Designing a minibinder against putative 4-hydroxy-4-methyl-2-oxoglutarate aldolase

Target sequence: MNNEDKELLELFEPLRVADVRDGMDWAGYHHYGTLDYKIRPLYRTKAVGIAKTARYMPYEGPDPMVTGDEYTKWSNWYYGNVCIYPWFDEIEDGHFLAIDVSGVDAGLMGSENALGAKIKGARGFVMNGGGIRDTDEVIKEEIPVWSYFVSQKMDQVRIRYDAKDIPVSIGGVVICPGDIIVADGDGVIAVPRKIAKDVAKYAHRELFNDKNARREKYEKLGWELDESVVNNQVKYEG

Starting binder: MSLEKLEKRYEKFVKEYEALKKAGKLTAWVEVNLENVEDYLEAVRAGDPEAKQKKKKARALLKQIRERIKALQAQ

Predicted starting complex, target first:
């Protein structure tokens, strides 16, 4: 992560998806950025990151015609040659994985490799299909994932690697490597990197106004103030 | 607080922001929020129908910017 990436992450971290949507509108992008509404988080969560992209496609080759231990040998070969993960070791702290899985019902990520990605600093995943399984563990381990649905299935004979670090189309939005992804309970929004500061200006204005207006209502209701209506958070660098 | 006082605070914080940026600090949050303060102050100068509320917003946002600047200076 370079300094520009770190600045963008800190800049977008406090923003809600809705704030960013408003920022996109004020920057002149009413029709762009919001991923398909059917892409949902596995659980109530939030994540902000720099897009790391990959594309997978449906497997178009033959079944292995083996079972048991011979299938295990073939499965190992498949993951070594057909459904490879060359982007995985390149994950850095602050990456948001945007993976085009071509709508395939396959769990490209499961509990073990999603946890491995979290250890490397991945902030979350967005996928346009299955792409995720083992979700009891994924949710318990607080790994943020947005997808169309949950799969039961391994990758073998179903999905194959195509490319990494390229523009991908997910939920009707082009996401380029280095773009900003913001995700929460309202869904996922992608912000083109070149307009990110302009978008953030208006998004912060919306967040500020919303917090101030809601704080006044909390006070009228006699409710204790929480972080959602308080504007005094300061982030320290370690 | 008067518009003149708010403008002086804004100008002071712009200079502090510039110094922090030259020192290599992460200043994008301060930058975009100073721009939002400037917009509020310009609206007040222009006689915006909501000038009183925008002065209050400018003051509150400048307070947050001050706290962020202090944190960056302490790094």
């Amino acid at each position: 992560m370079n300094n520009e990436d770190k600045e963008l992450l800190e800049l977008f971290e406090p923003l809600r998806v809705a704030d960013v949507r408003d920022g996109m509108d004020w920057a002149g992008y009413h029709h762009y950025g919001t991923l398909d509404y059917k892409i949902r988080p596995l659980y109530r969560t939030k994540a902000v990151g720099i897009a790391k992209t990959a594309r997978y496609m449906p497997y178009e080759g033959p079944d292995p015609m083996v079972t048991g231990d011979e299938y295990t040998k073939w499965s190992n070969w498949y993951y070594g040659n057909v459904c490879i993960y060359p982007w995985f070791d390149e994950i850095e702290d602050g990456h948001f994985l945007a993976i085009d899985v071509s709508g395939v019902d396959a769990g490209l990520m499961g509990s073990e490799n999603a946890l491995g990605a979290k250890i490397k600093g991945a902030r979350g995943f967005v996928m346009n299909g299955g792409g995720i399984r083992d979700t009891d563990e994924v949710i318990k381990e607080e790994i943020p994932v947005w997808s169309y649905f949950v799969s039961q299935k391994m990758d073998q004979v179903r999905i194959r690697y195509d490319a990494k670090d390229i523009p991908v189309s997910i939920g009707g939005v082009v996401i380029c490597p280095g773009d900003i992804i913001v995700a929460d309970g309202d869904g996922v929004i992608a912000v083109p990197r070149k307009i990110a500061k302009d978008v953030a200006k208006y998004a912060h204005r919306e967040l500020f106004n919303d917090k101030n207006a809601r704080r006044e209502k909390y006070e009228k209701l006699g409710w204790e103030l929480d972080e959602s209506v308080v504007n005094n958070q300061v982030k320290y660098e370690g | 607080m008067s518009l003149e006082k708010l403008e002086k605070r804004y100008e002071k914080f712009v200079k502090e922001y510039e110094a922090l940026k030259k020192a290599g600090k992460l200043t994008a949050w301060v930058e975009v929020n100073l721009e939002n303060v400037e917009d509020y102050l310009e609206a007040v100068r222009a006689g915006d129908p909501e000038a009183k509320q925008k002065k209050k917003k400018a003051r509150a946002l400048l307070k947050q910017i001050r706290e962020r600047i202090k944190a960056l200076q302490a790094q």

Every structure and binding effect described here is a computer prediction, not a measurement.

1. What happens when A28Y puts a tyrosine in the binder's second helix? Result: Predicted binding is much weaker. The small alanine rests against target E7, whereas the variant cannot be placed reliably, so its contacts offer no explanation. The starting binder remains the working design, which changes only when a variant improves on it.

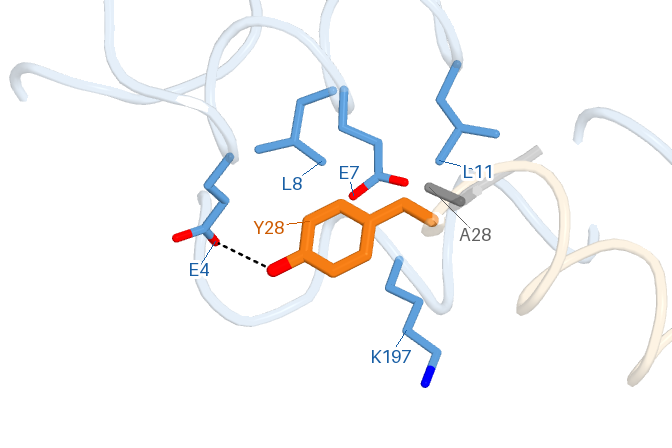
A28Y near target E4, E7, L8, L11 and K197, with the old side chain gray, the new one orange and target residues blue. In every panel, a dashed line is a polar contact in that particular model; the description keeps to bonds found in a majority of the models.

2. How does L26E, in the loop before that helix, fare? Result: It is strongly disfavored by the calculation. Leucine lies against target K6 and E7, and with glutamate no dependable complex emerges. Even charged residues have nonpolar stems, and leucine may suit the shape of these.

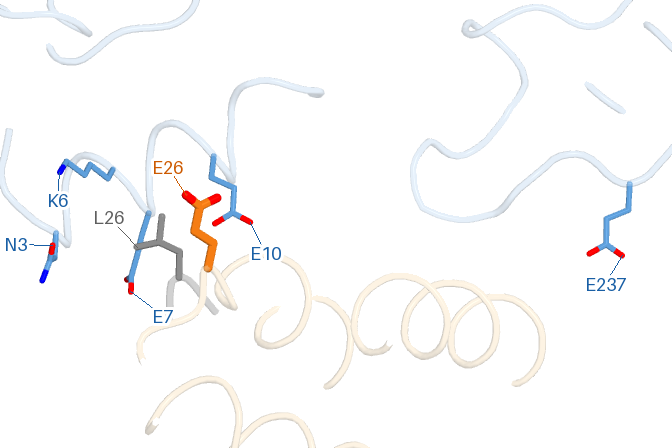
L26E beside target N3, K6, E7, E10 and E237.

3. What does one more carbon do, with V32I in helix 2? Result: It is predicted to weaken binding. Valine fits against target L11 and K201, while the isoleucine variant's position is uncertain. Both side chains are branched and nonpolar, which suggests that space here is limited.

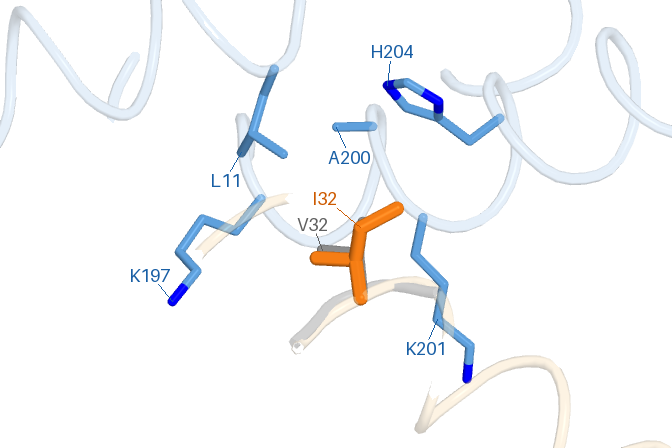
V32I among target L11, K197, A200, K201 and H204.

4. What follows from trading an amide for a hydrocarbon, with Q64L in helix 3? Result: Predicted binding is much stronger, and Q64L enters the working design. Leucine touches target F208 and N231, just as glutamine does. With the partners unchanged, the likely advantage is a better chemical match to the nonpolar ring of F208.

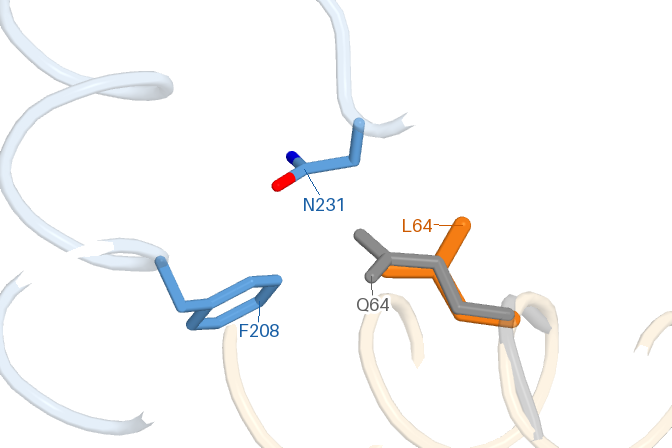
Q64L with target F208 and N231.

5. What if two asparagines of helix 2 change together, as N33L+N36E? Result: The variant is far less likely to bind, by the model. Binder N33 only grazes target H204, but N36 lies against target K201 and hydrogen-bonds to its backbone. The variant has no well-defined placement. Glutamate may be unable to preserve that bond, though the two replacements cannot be judged separately.

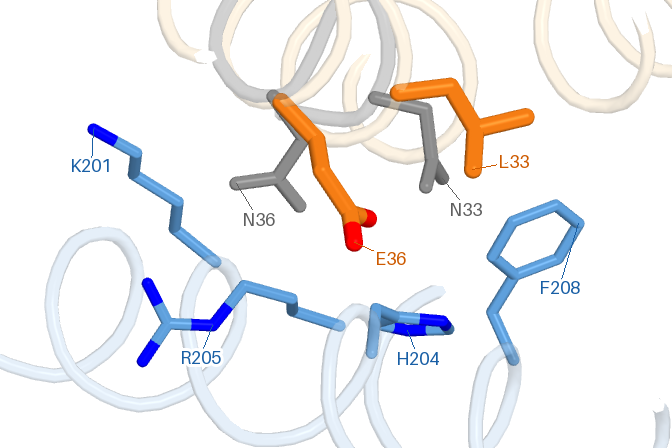
N33L+N36E overlaid on the earlier design's pose, near target K201, H204, R205 and F208.

6. How about T27Y+E35Q, one in the loop and one in helix 2? Result: The pair is predicted to weaken binding greatly. In the working design, T27 has a backbone hydrogen bond with target E7, and E35 leans on target K201. No convincing complex forms after the change. A bulky ring in the loop or a lost negative charge near the lysine could be responsible.

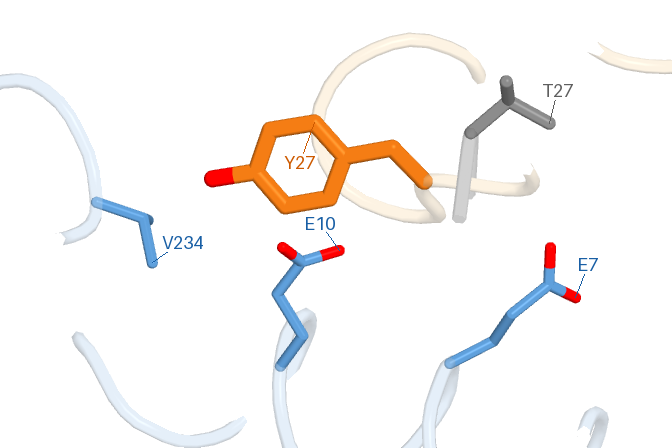
T27Y superimposed on the earlier design's pose, with target E7, E10 and V234.

7. What does A28Y do in a binder that now carries L64? Result: It is predicted to strengthen binding and is kept. Where alanine reaches only target E7, tyrosine spreads across E4, E7, L8, L11 and K197, with a hydrogen bond to E4 and a backbone hydrogen bond to E7. Binder L26 also gains contact with target E10. A ring with a polar tip suits this mix of leucines and charged residues. Only Q64L separates this variant from the first, so perhaps a firmer hold through helix 3 lets the tyrosine settle.

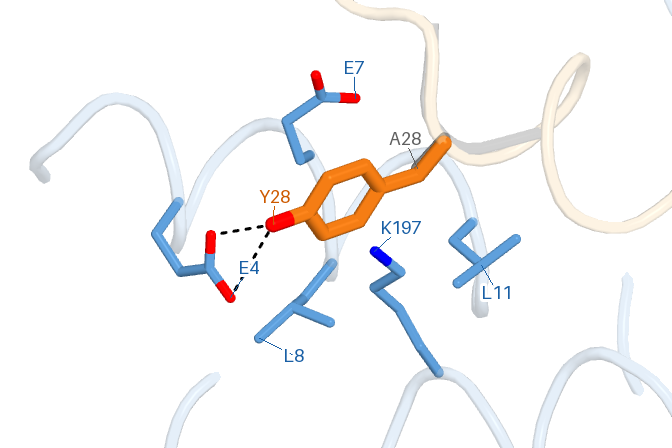
A28Y amid target E4, E7, L8, L11 and K197.

8. What comes of a larger hydrophobic residue in the loop, L26W? Result: Predicted binding is much weaker. Leucine now covers target K6, E7 and E10, and tryptophan leaves the binder without a clear seat. Hydrophobicity alone seems insufficient, and the broad, rigid ring may fit poorly.

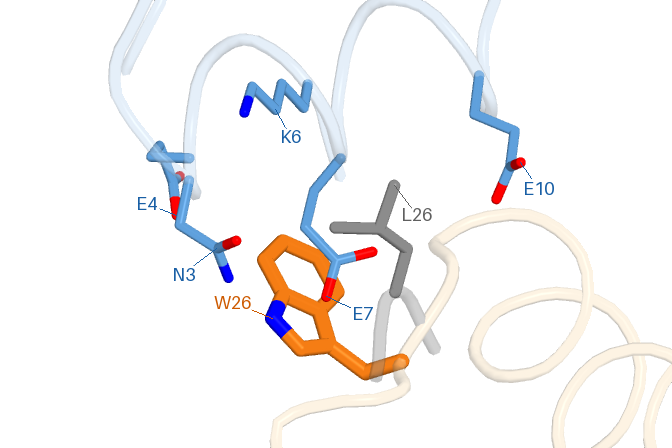
L26W laid onto the earlier design's pose, by target N3, E4, K6, E7 and E10.

9. And if tryptophan goes into helix 2 instead, as E31W? Result: The calculation disfavors it. Glutamate forms a salt bridge with target K197, whereas tryptophan merely rests against that lysine. Binder V32 picks up contact with target H204, but this apparently does not repay the lost charge pairing.

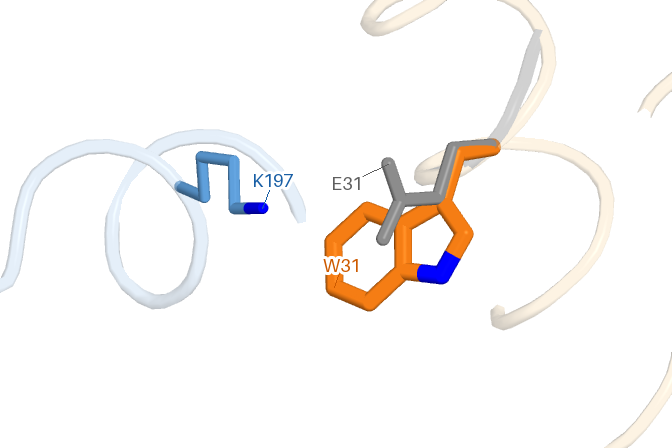
E31W next to target K197.

10. What happens when W29M exchanges a ring in helix 2 for a flexible chain? Result: The variant is much less likely to bind, by the model. Tryptophan only brushes target L11 and H204, and methionine engages them more fully, while binder N36 gains contact with target R205. However, binder Y28 loses its hydrogen bond to target E4, and binder K57 loses its contact with target F208 and its hydrogen bond to N209. Those losses may outweigh the local gain.

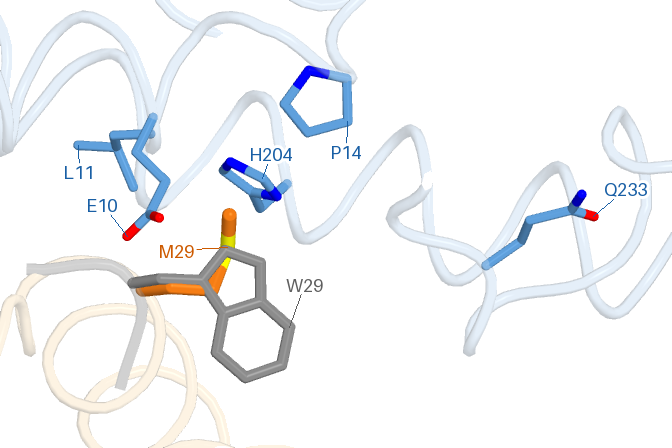
W29M with target E10, L11, P14, H204 and Q233.

11. How does the loop respond to L26N, a polar residue of roughly leucine's size? Result: It is predicted to weaken binding sharply. Leucine's contacts with target K6, E7 and E10 give way to an unresolved arrangement. An amide presumably cannot supply the same nonpolar surface.

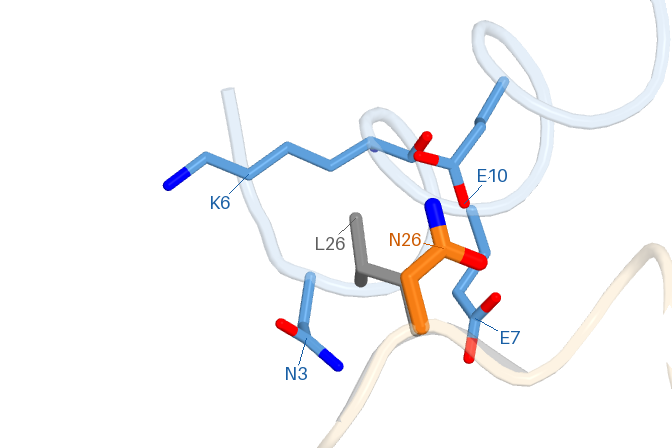
L26N mapped onto the earlier design's pose, near target N3, K6, E7 and E10.

12. What about L26Y, which brings both a ring and a hydroxyl to the loop? Result: The calculation strongly disfavors it. No trustworthy arrangement replaces leucine's fit against target K6, E7 and E10. With acidic, amide and aromatic replacements all faring badly, this position appears to need leucine's shape as well as its nonpolar character.

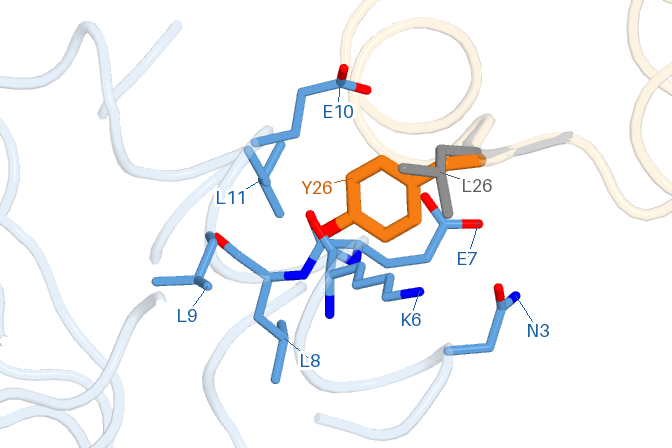
L26Y overlaid on the earlier design's pose, alongside target N3 and K6 through L11.

13. What does the neighboring loop position make of T27N? Result: Predicted binding is far weaker. Threonine has the backbone hydrogen bond with target E7, and the variant cannot be positioned with any certainty. A backbone bond need not depend on the side chain, so threonine's branching may instead help shape the loop, which would also fit the outcome of T27Y+E35Q.

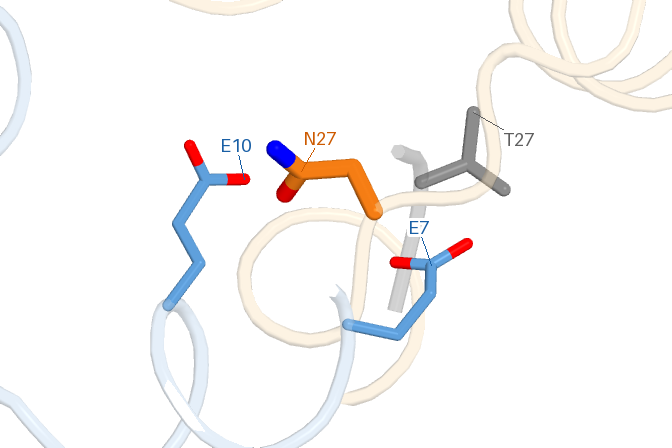
T27N placed on the earlier design's pose, with target E7 and E10.

14. What if helix 2 loses bulk while helix 3 gains it, as V37A+A60Q? Result: The pair is favored by the calculation, and both replacements join the working design. Binder position 37 has no consistent target contact as valine or alanine. At position 60, alanine scarcely reaches target F208, while glutamine lies against the ring and hydrogen-bonds to target N212. That longer reach is a plausible cause, but neither replacement is tested alone.

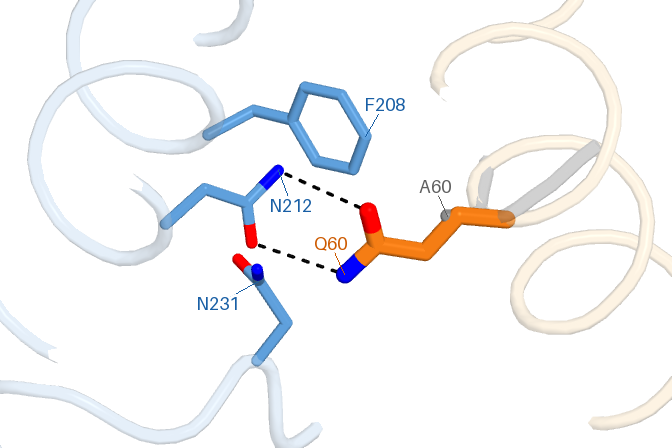
A60Q beside target F208, N212 and N231.

15. How does W29M in helix 2 behave in this new setting? Result: Predicted binding is weaker. Tryptophan now sits against target Q233, and methionine exchanges that contact for target L11, P14 and H204. In both settings, closer contact around L11 and H204 brings no net benefit, so the large ring may help hold the binder's shape or orientation.

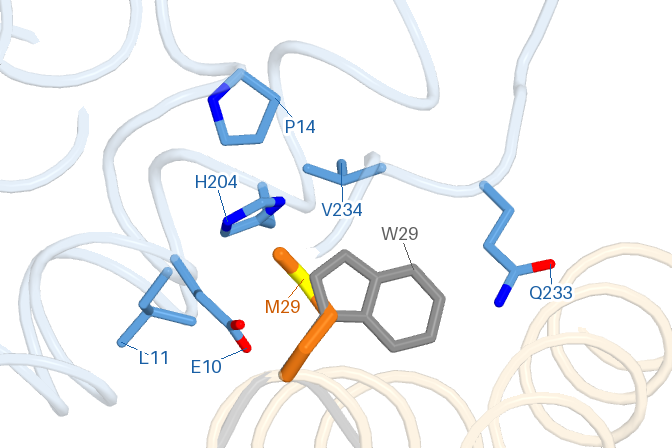
W29M among target E10, L11, P14, H204, Q233 and V234.

16. What does shortening an acidic side chain in helix 2 do, with E35D? Result: Predicted binding is essentially unchanged, and the working design keeps E35. Aspartate retains glutamate's contact with target K201 and adds a salt bridge to it. Binder D39 already pairs with that lysine, which may leave little to gain.

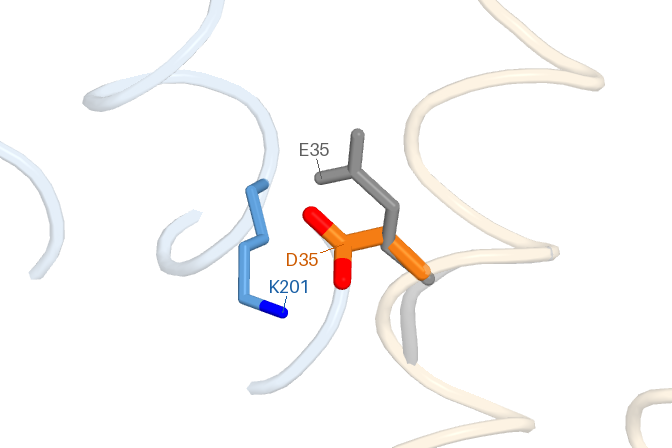
E35D next to target K201.

The best design overall carries A28Y+V37A+A60Q+Q64L, and its predicted binding is much stronger than the starting binder's, with a confidently modelled interface.

Final binder: MSLEKLEKRYEKFVKEYEALKKAGKLTYWVEVNLENAEDYLEAVRAGDPEAKQKKKKARQLLKLIRERIKALQAQ

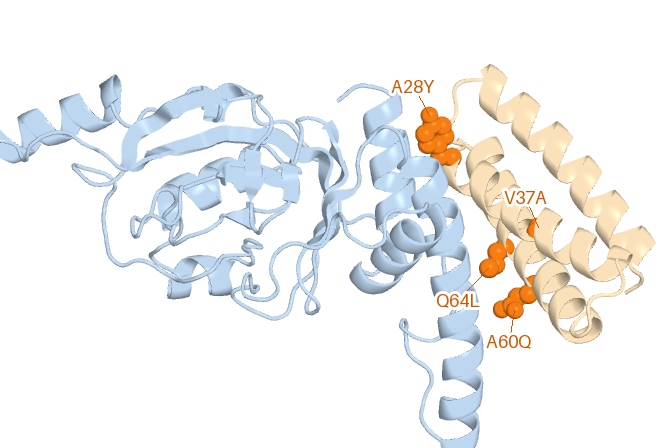
The whole final complex, with the target pale blue, the binder pale orange and the side chains that differ from the start as orange spheres.

What, then, does this target want from a binder? Around target F208, the predictions favor nonpolar contact from helix 3, most clearly a leucine at binder position 64, alongside L61. Long side chains with polar tips complete that patch: binder K57 and Q60 touch the ring and hydrogen-bond to target N209 and N212, respectively, although Q60 is supported only together with A37. Along the target helix spanning E4 to L11, the predictions favor binder L26 and T27 in the loop and, once L64 is present, tyrosine at 28.

The favored design also keeps a large ring at W29, a compact valine at 32, and hydrogen bonds from binder N36 and Y40 to the target's K201 backbone and N209. Binder E31, D39 and R68 supply charges opposite to target K197, K201 and E10, while either acid serves at position 35. The calculations argue against polar or aromatic residues at 26, asparagine at 27, methionine at 29, isoleucine at 32, and trading the salt bridge at 31 for bulk, as well as the pairs N33L+N36E and T27Y+E35Q.